Side-chain swaps in a nanobody against an acyl carrier protein

The target is an acyl carrier protein from Actinomycetes, or possibly one domain of it: MPPSEAVEPAPAAQANNEGDDVVDRPTARAIRSDLQSDLARVLYCDETDLSDDATFVELGLDSILGLEFLASINARYGIRENIDAVYEHPTLAQLTQYLAQRVSAQAGDR

The starting nanobody, numbered sequentially rather than by an antibody scheme: QVQLQESGGGLVQPGGSLRLSCAASGLTSSINTMGWFRQAPGKEREFVAMINRLSGRIDYADSVKGRFTISRDNGKNTVYLQMDSLKPEDTAVYYCAAASRIVRSDYFGSFADSWGQGTQVTVSS

This is the structural model for those sequences.
């Protein structure tokens, strides 16, 4: 059995519908929720303490914890970002937006 | 490099009130969580209340909910613990604590970077 839940198919390259990539289901909202859960676990904090606009450094994410957070992201989405993704997109809002595009591009679609 | 100074402890009768203050100085911009613990004679130090700087989230120990209120000033460098309806079981040394990280209350004691020296609260008739 494949371990992944992948994307249900089909979809999608072109287009449309925007998203028709059916795969749009891993939407920005879903990614935001995943990142919030992963970050709260890495920081040992409550998810409700994590605002969209605070930087990870302001929340107390140091370089060691940042690598742990990155590792969870890479494992969850099957991607291989380096730590620059976290530093160049240093809030949950910005990182969510980046990863939504990155994960959609990996699906080969739209 | 954060220093914490408590004040406001004292002797009070059951049912009375006290207000504790904790002023932070030094590298205070790095503080994300501040709060209070207490330790009664012969007992382990226990969590009382905390407030997160960025979200404003507040948590209390179950034993003090409804009676104690944590708050902070505009600069977020001083926190207060208003203690109402005090009981003899509240007798303890109260310690202010601060952490550079956002943490849940059950991890706050483990991650606190700075502690005050404590102020005695005694509830006795």
């Amino acid at each position: 059995m494949p371990p992944s839940e992948a994307v249900e198919p089909a979809p999608a390259a072109q287009a449309n519908n925007e998203g028709d990539d059916v795969v749009d289901r891993p939407t920005a909202r879903a990614i935001r929720s995943d990142l919030q859960s992963d970050l709260a676990r890495v920081l040992y904090c409550d998810e409700t303490d994590l605002s969209d606009d605070a930087t990870f450094v302001e929340l107390g994410l140091d370089s060691i914890l940042g690598l742990e957070f990155l590792a969870s992201i890479n494992a969850r989405y099957g991607i291989r970002e380096n730590i620059d993704a976290v530093y160049e997109h240093p809030t949950l809002a910005q990182l969510t937006q980046y990863l939504a595009q990155r994960v959609s591009a990996q699906a080969g679609d739209r | 490099q954060v220093q914490l100074q408590e004040s406001g402890g004292g002797l009070v009768q059951p049912g009375g009130s006290l207000r504790l203050s904790c002023a932070a100085s030094g590298l205070t911009s790095s503080i994300n969580t501040m709060g209070w613990f207490r330790q009664a004679p012969g007992k382990e130090r226990e969590f009382v209340a905390m407030i997160n700087r960025l979200s404003g989230r507040i948590d209390y120990a179950d034993s003090v909910k409804g009676r104690f209120t944590i708050s902070r000033d505009n600069g977020k460098n001083t926190v207060y613990l208003q203690m109402d309806s005090l009981k003899p079981e509240d007798t303890a040394v109260y310690y202010c604590a601060a952490a550079s990280r956002i943490v849940r209350s059950d991890y706050f004691g483990s991650f606190a970077d700075s502690w005050g020296q404590g102020t005695q609260v005694t509830v006795s008739s």

All structures and binding effects described here are computed, not measured.

1. What does the binder swap N32→F do in CDR1? Predicted binding is weaker, so the starting design remains the incumbent. N32 hydrogen-bonds to the backbone of target E58, which a phenyl ring cannot do. That loss may explain the result, though the mutant cannot be placed reliably on the target.

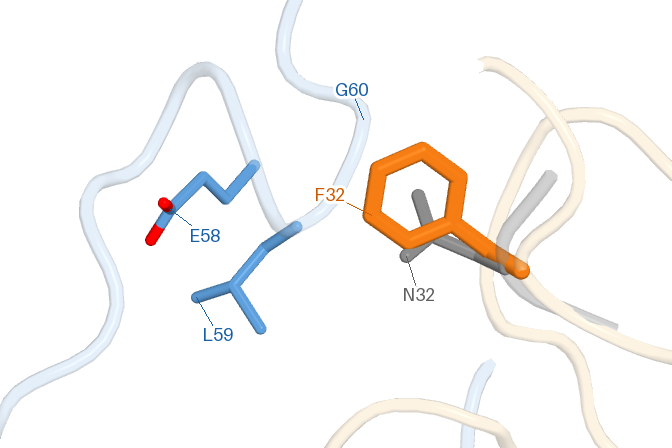
N32→F beside target E58, L59 and G60, with the old side chain gray, the new one orange and target residues blue. The close-ups each come from a single predicted structure, whose polar contacts are dashed; a bond that most other predictions lack is treated as absent in the text.

2. Does adding a hydroxyl in CDR3, with A99→S, matter? The prediction is essentially unchanged, and the swap is not kept. Neither alanine nor serine makes a lasting contact with the target here.

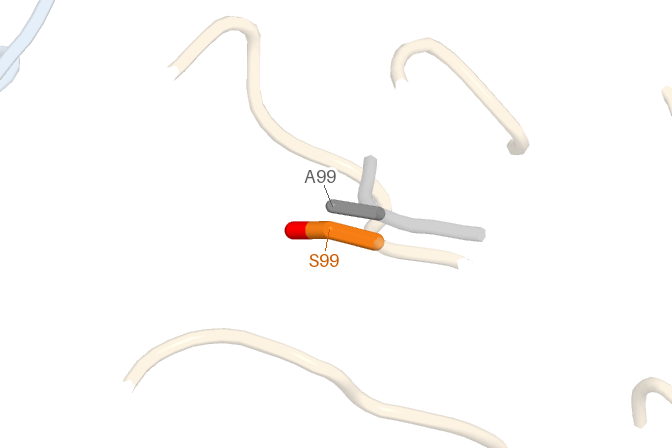
A99→S, with no target residue near enough to draw.

3. How does N52→R in CDR2 fare alongside I102→A and F111→L in CDR3? This mutant comes out ahead in the prediction and becomes the incumbent. Where N52 only grazes target D49, the longer, positive arginine lies against it and forms salt bridges with both D46 and D49. A102 gives up most of isoleucine's packing with target C45, D49 and L59. L111 preserves the contact with target Y44, which binder R104 now also leans against. Charge pairing plausibly outweighs the lost packing, but no swap is tested alone.

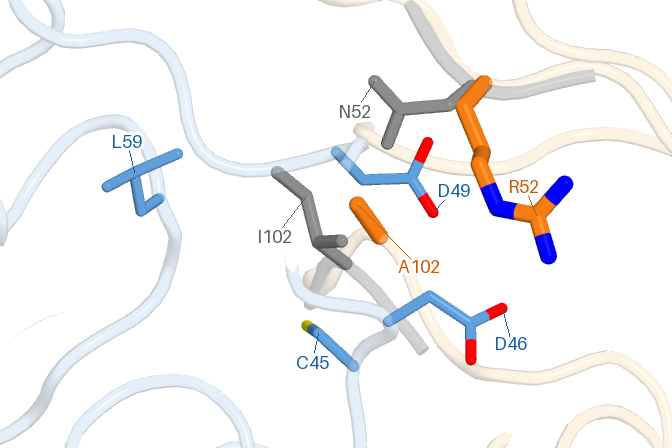
I102→A and N52→R with target C45, D46, D49 and L59.

4. Can lysine stand in for arginine in CDR3, as R104→K? The calculation finds little difference, and the incumbent keeps R104. Both residues share a backbone-to-backbone hydrogen bond with target Y44 and rest against C45 and D46, although lysine loses the packing with Y44. A bond between backbones needs no particular side chain, which may explain the tolerance.

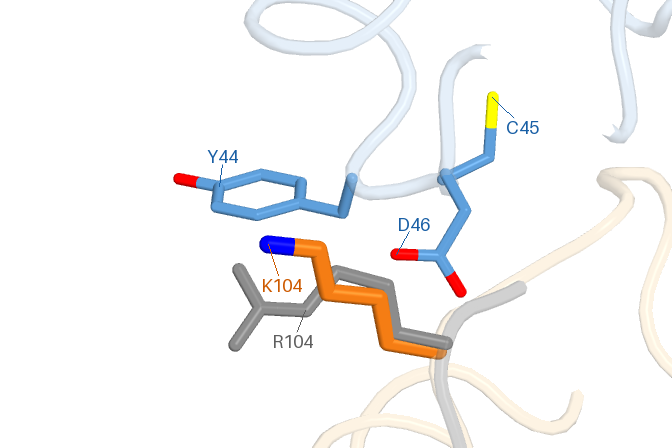
R104→K beside target Y44, C45 and D46.

5. What follows from R52→K in CDR2 with R101→K and L111→V in CDR3? Predicted binding is much weaker, and the incumbent stands. Beforehand, R52 pairs with target D46 and D49, R101 lies against target L43, G60 and L65, and L111 meets target Y44. The swaps preserve charge but shorten each side chain, so reach may matter. With no dependable model of the complex, the cause stays open.

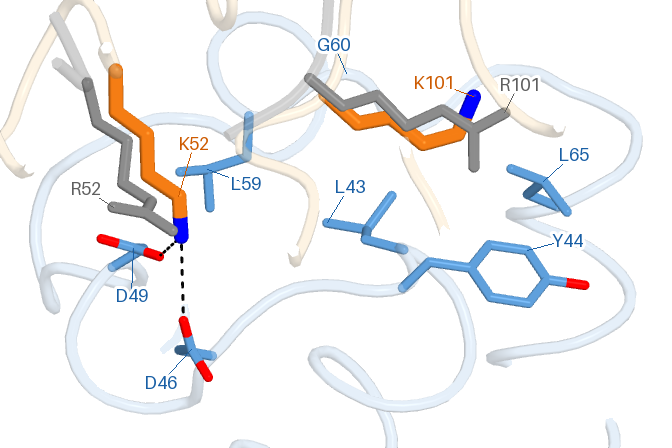
R101→K and R52→K amid target L43, D46, D49, G60 and L65.

6. What about R52→Y and L54→E in CDR2, plus A102→S in CDR3? The calculation strongly disfavors the trio, which is dropped. Tyrosine cannot reproduce R52's salt bridges, glutamate brings negative charge to where L54 meets target E58, and serine adds polarity near target C45 and L59. A poorer charge match with this acidic surface is a reasonable guess, but the new contacts are uncertain.

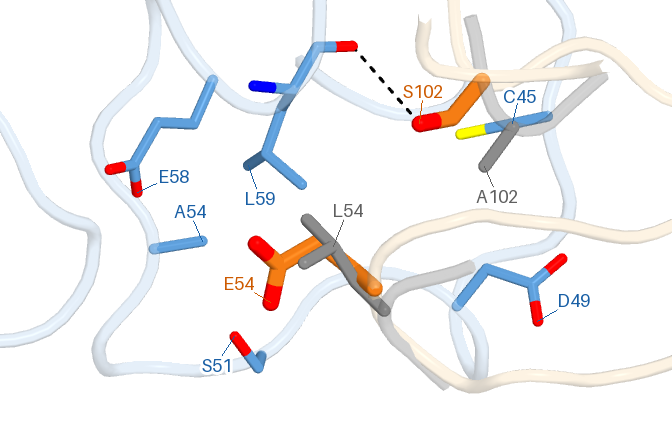
A102→S and L54→E near target C45, D49, E58 and L59.

7. How does CDR2 respond to S55→L? The mutant falls far behind in the prediction, so S55 stays. Serine sits against target D49 and hydrogen-bonds to it, whereas the leucine mutant has no clearly defined placement. A bulky hydrocarbon with no hydroxyl probably makes a poor neighbor for that carboxylate.

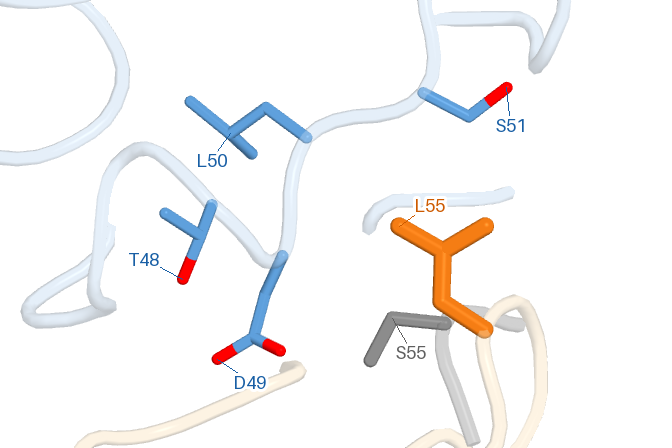
S55→L beside target T48, D49, L50 and S51.

8. What happens when N32→L in CDR1 joins L54→F and R57→H in CDR2? Predicted binding is far weaker, and none is kept. Leucine cannot make N32's hydrogen bond to the target E58 backbone, phenylalanine adds bulk beside E58, and a mostly neutral histidine replaces R57's salt bridges to target D46 and D49. Any of these could contribute, and the modelled complex is too uncertain to separate them.

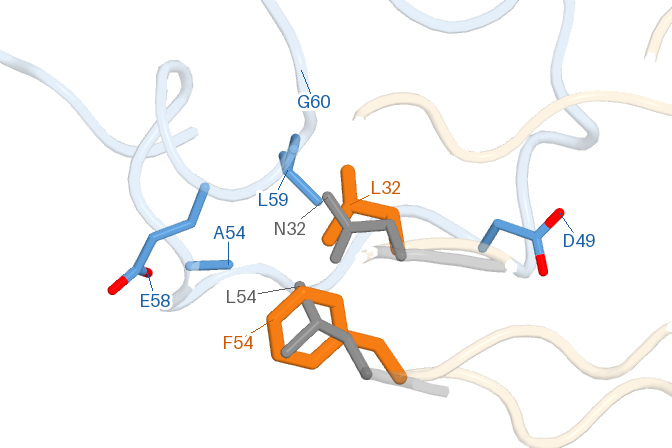
N32→L and L54→F near target A54, E58, L59 and G60.

9. Does R57→K, which keeps the positive charge in CDR2, change anything? It is heavily disfavored by the calculation, and R57 stays. Arginine lies against target D46 and bridges to both D46 and D49, while lysine yields no trustworthy arrangement. Charge alone seems insufficient, perhaps because the broad guanidinium group spans two carboxylates more readily than an amine does.

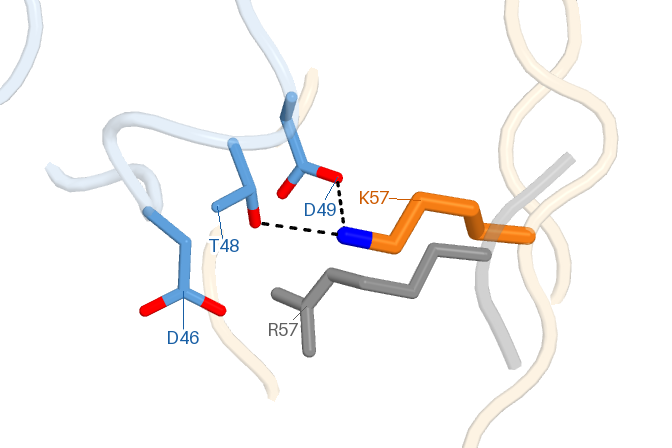
R57→K facing target D46, T48 and D49.

10. Where does S55→T leave CDR2? The mutant is about level in the prediction, and the incumbent retains serine. Threonine keeps both the hydrogen bond and the packing with target D49. Set beside the leucine result, this suggests that a small side chain bearing a hydroxyl is what counts.

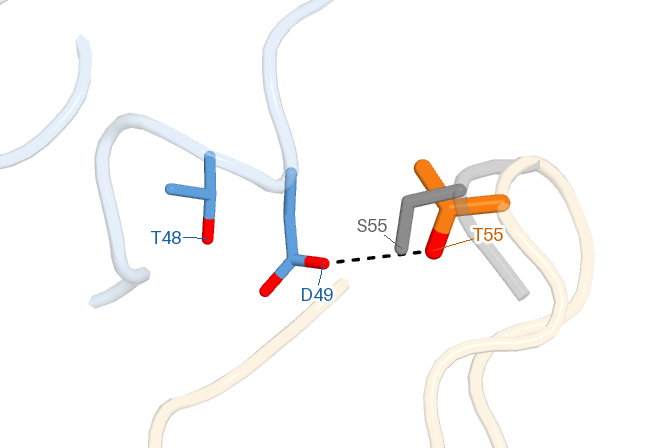
S55→T next to target T48 and D49.

11. What is the effect of R57→L in CDR2? Predicted binding is much weaker, leaving the incumbent in place. Leucine has no charge to offer target D46 and D49, and the mutant finds no convincing fit. Together with the lysine result, this points to a need for both arginine's charge and its shape.

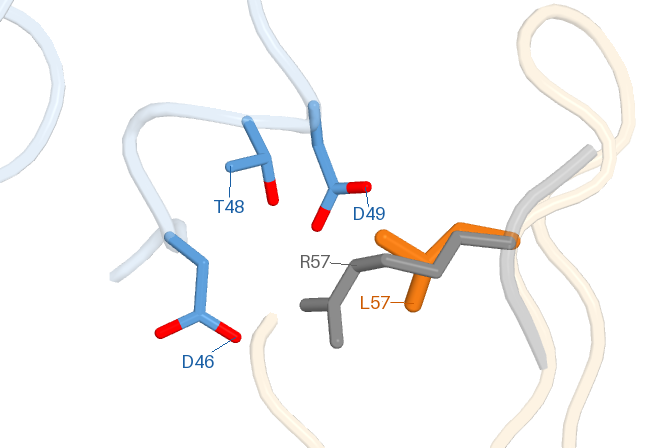
R57→L, laid onto the incumbent's pose, with target D46, T48 and D49.

12. What does A99→S do in CDR3 now that the incumbent carries R52, A102 and L111? The calculation favors it, and this mutant becomes the incumbent. Position 99 still has no persistent contact with the target, so the contacts do not explain the gain. An effect on loop shape that depends on the earlier swaps is possible but unproven.

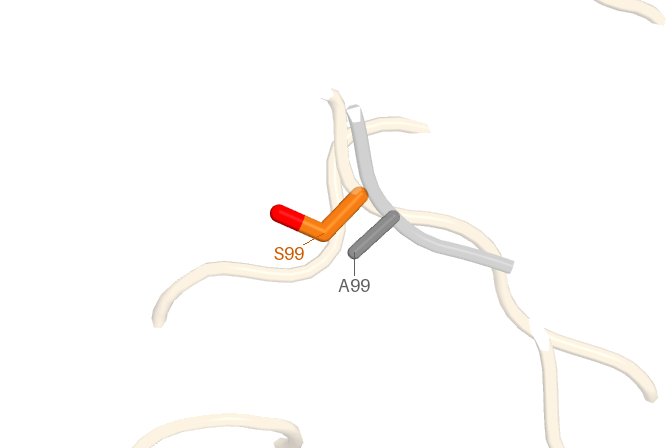
A99→S in the later background, with no target residue in drawing range.

13. How do R53→K and L54→Y in CDR2 combine with Y107→V in CDR3? They come out far behind in the prediction and are discarded. Lysine loses R53's faint contact with target E58, while Y54 presses on E58 where leucine only brushes it. V107 retains little of tyrosine's contact with target Y44, and binder R104 also stops packing there. The loss cannot be assigned to one swap.

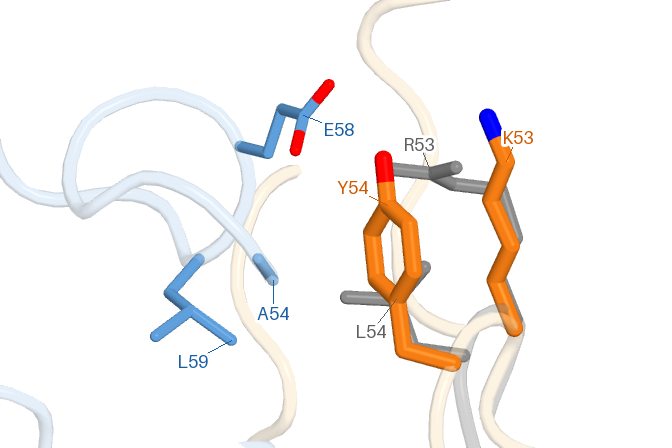
L54→Y and R53→K beside target A54, E58 and L59.

14. What comes of R52→H and R53→N in CDR2 with R101→A in CDR3? Predicted binding is far weaker, so all three arginines remain. In the incumbent, R52 forms a salt bridge with target D49, R53 grazes target E58, and R101 rests on target L43, G60 and L65. The mutant's placement is unresolved, but shedding so much charge and reach probably suits this acidic face poorly.

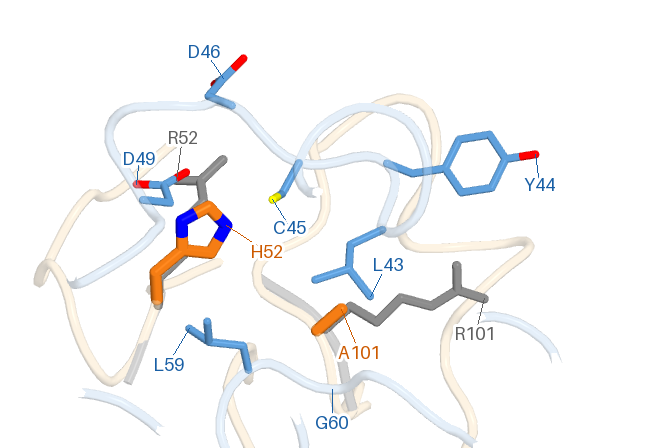
R101→A and R52→H among target L43, D46, D49 and G60.

15. How does L54→F in CDR2 behave on its own? It is disfavored by the calculation, and L54 stays. Leucine only skims target A54, E58 and L59, whereas phenylalanine settles against all three. The contacts do not explain the loss, but they show that closer packing need not improve predicted binding.

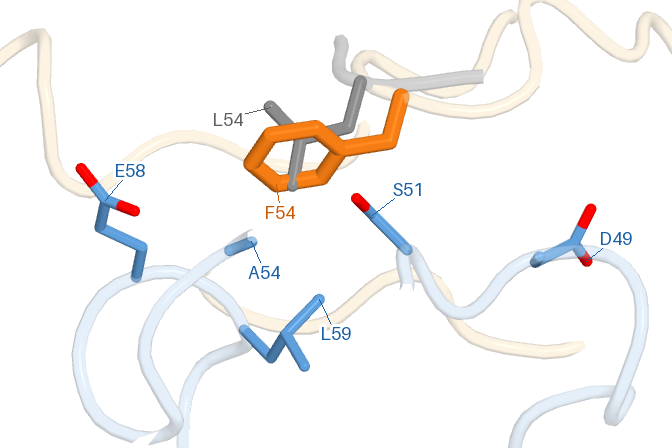
L54→F with target A54, E58 and L59.

16. What if Y107→G removes a CDR3 side chain altogether? Predicted binding is stronger, making this mutant the incumbent. Glycine keeps almost none of tyrosine's contact with target Y44, but binder D106 now lies against Y44 and hydrogen-bonds to it. Binder R101 also regains a hydrogen bond to the target L43 backbone that is present in the starting design. The extra room or flexibility may let these neighbors settle more favorably.

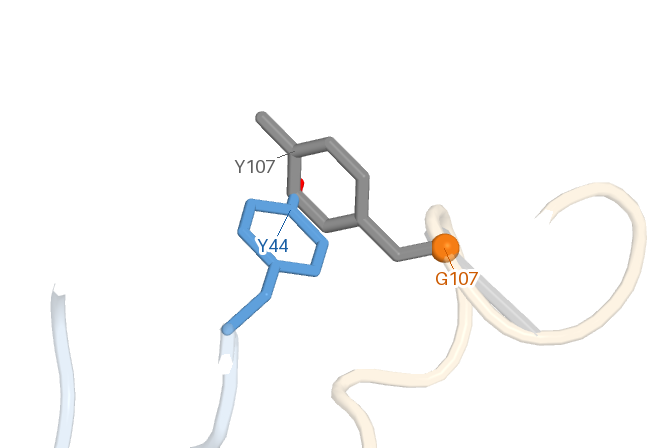
Y107→G beside target Y44.

17. How do L54→W and S55→T in CDR2 fare with R104→Y in CDR3? The mutant lands far behind in the prediction and is not adopted. Tyrosine cannot keep the salt bridge that R104 now makes with target D46, and tryptophan puts a larger ring where phenylalanine is already disfavored. These are likelier causes than S55→T, which is neutral alone in an earlier incumbent, but no reliable structure confirms this.

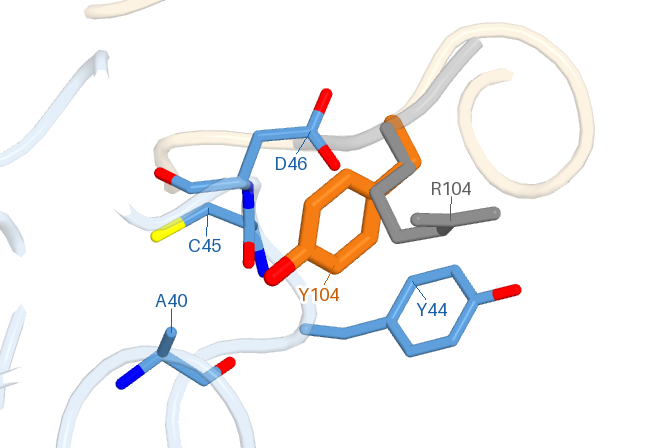
R104→Y, laid onto the incumbent's pose, with target Y44, C45 and D46.

The best design overall is mutant 16, carrying N52→R, A99→S, I102→A, Y107→G and F111→L. Its predicted binding is much stronger than the starting design's, and its interface is modelled with moderate confidence.

Its sequence is: QVQLQESGGGLVQPGGSLRLSCAASGLTSSINTMGWFRQAPGKEREFVAMIRRLSGRIDYADSVKGRFTISRDNGKNTVYLQMDSLKPEDTAVYYCAASSRAVRSDGFGSLADSWGQGTQVTVSS

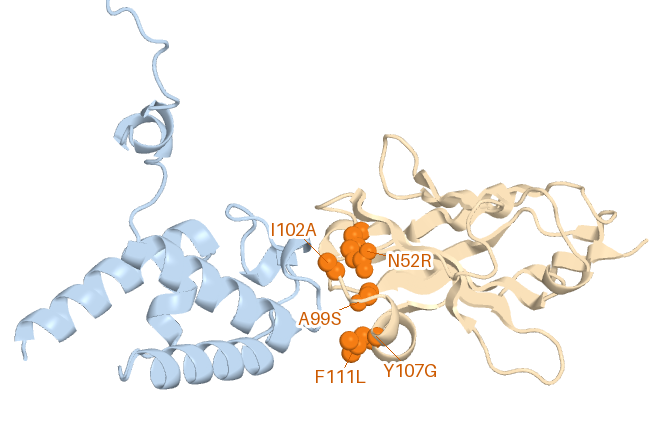
The whole final complex, with the target pale blue, the binder pale orange and side chains that differ from the start as orange spheres.

Against this target, the predictions favor arginines around the acidic pair D46 and D49: binder R52 pairs with D49, R104 with D46, and R57 with both. They also favor a small hydroxyl side chain, serine or threonine, at binder position 55 to bond with target D49. At the target's Y44 loop, CDR3 supplies a backbone hydrogen bond from position 104, where lysine is tolerated in an earlier incumbent, along with a hydrogen bond from D106 and nonpolar contact from L111. Binder N32 and R101 hold the backbone of the target's helical residues E58 and L43, respectively, while binder G107 and S99 appear to help indirectly. The calculation argues against lysine or leucine at binder position 57, large nonpolar groups at 32 or 55, aromatic rings at 54, and combinations that remove R52.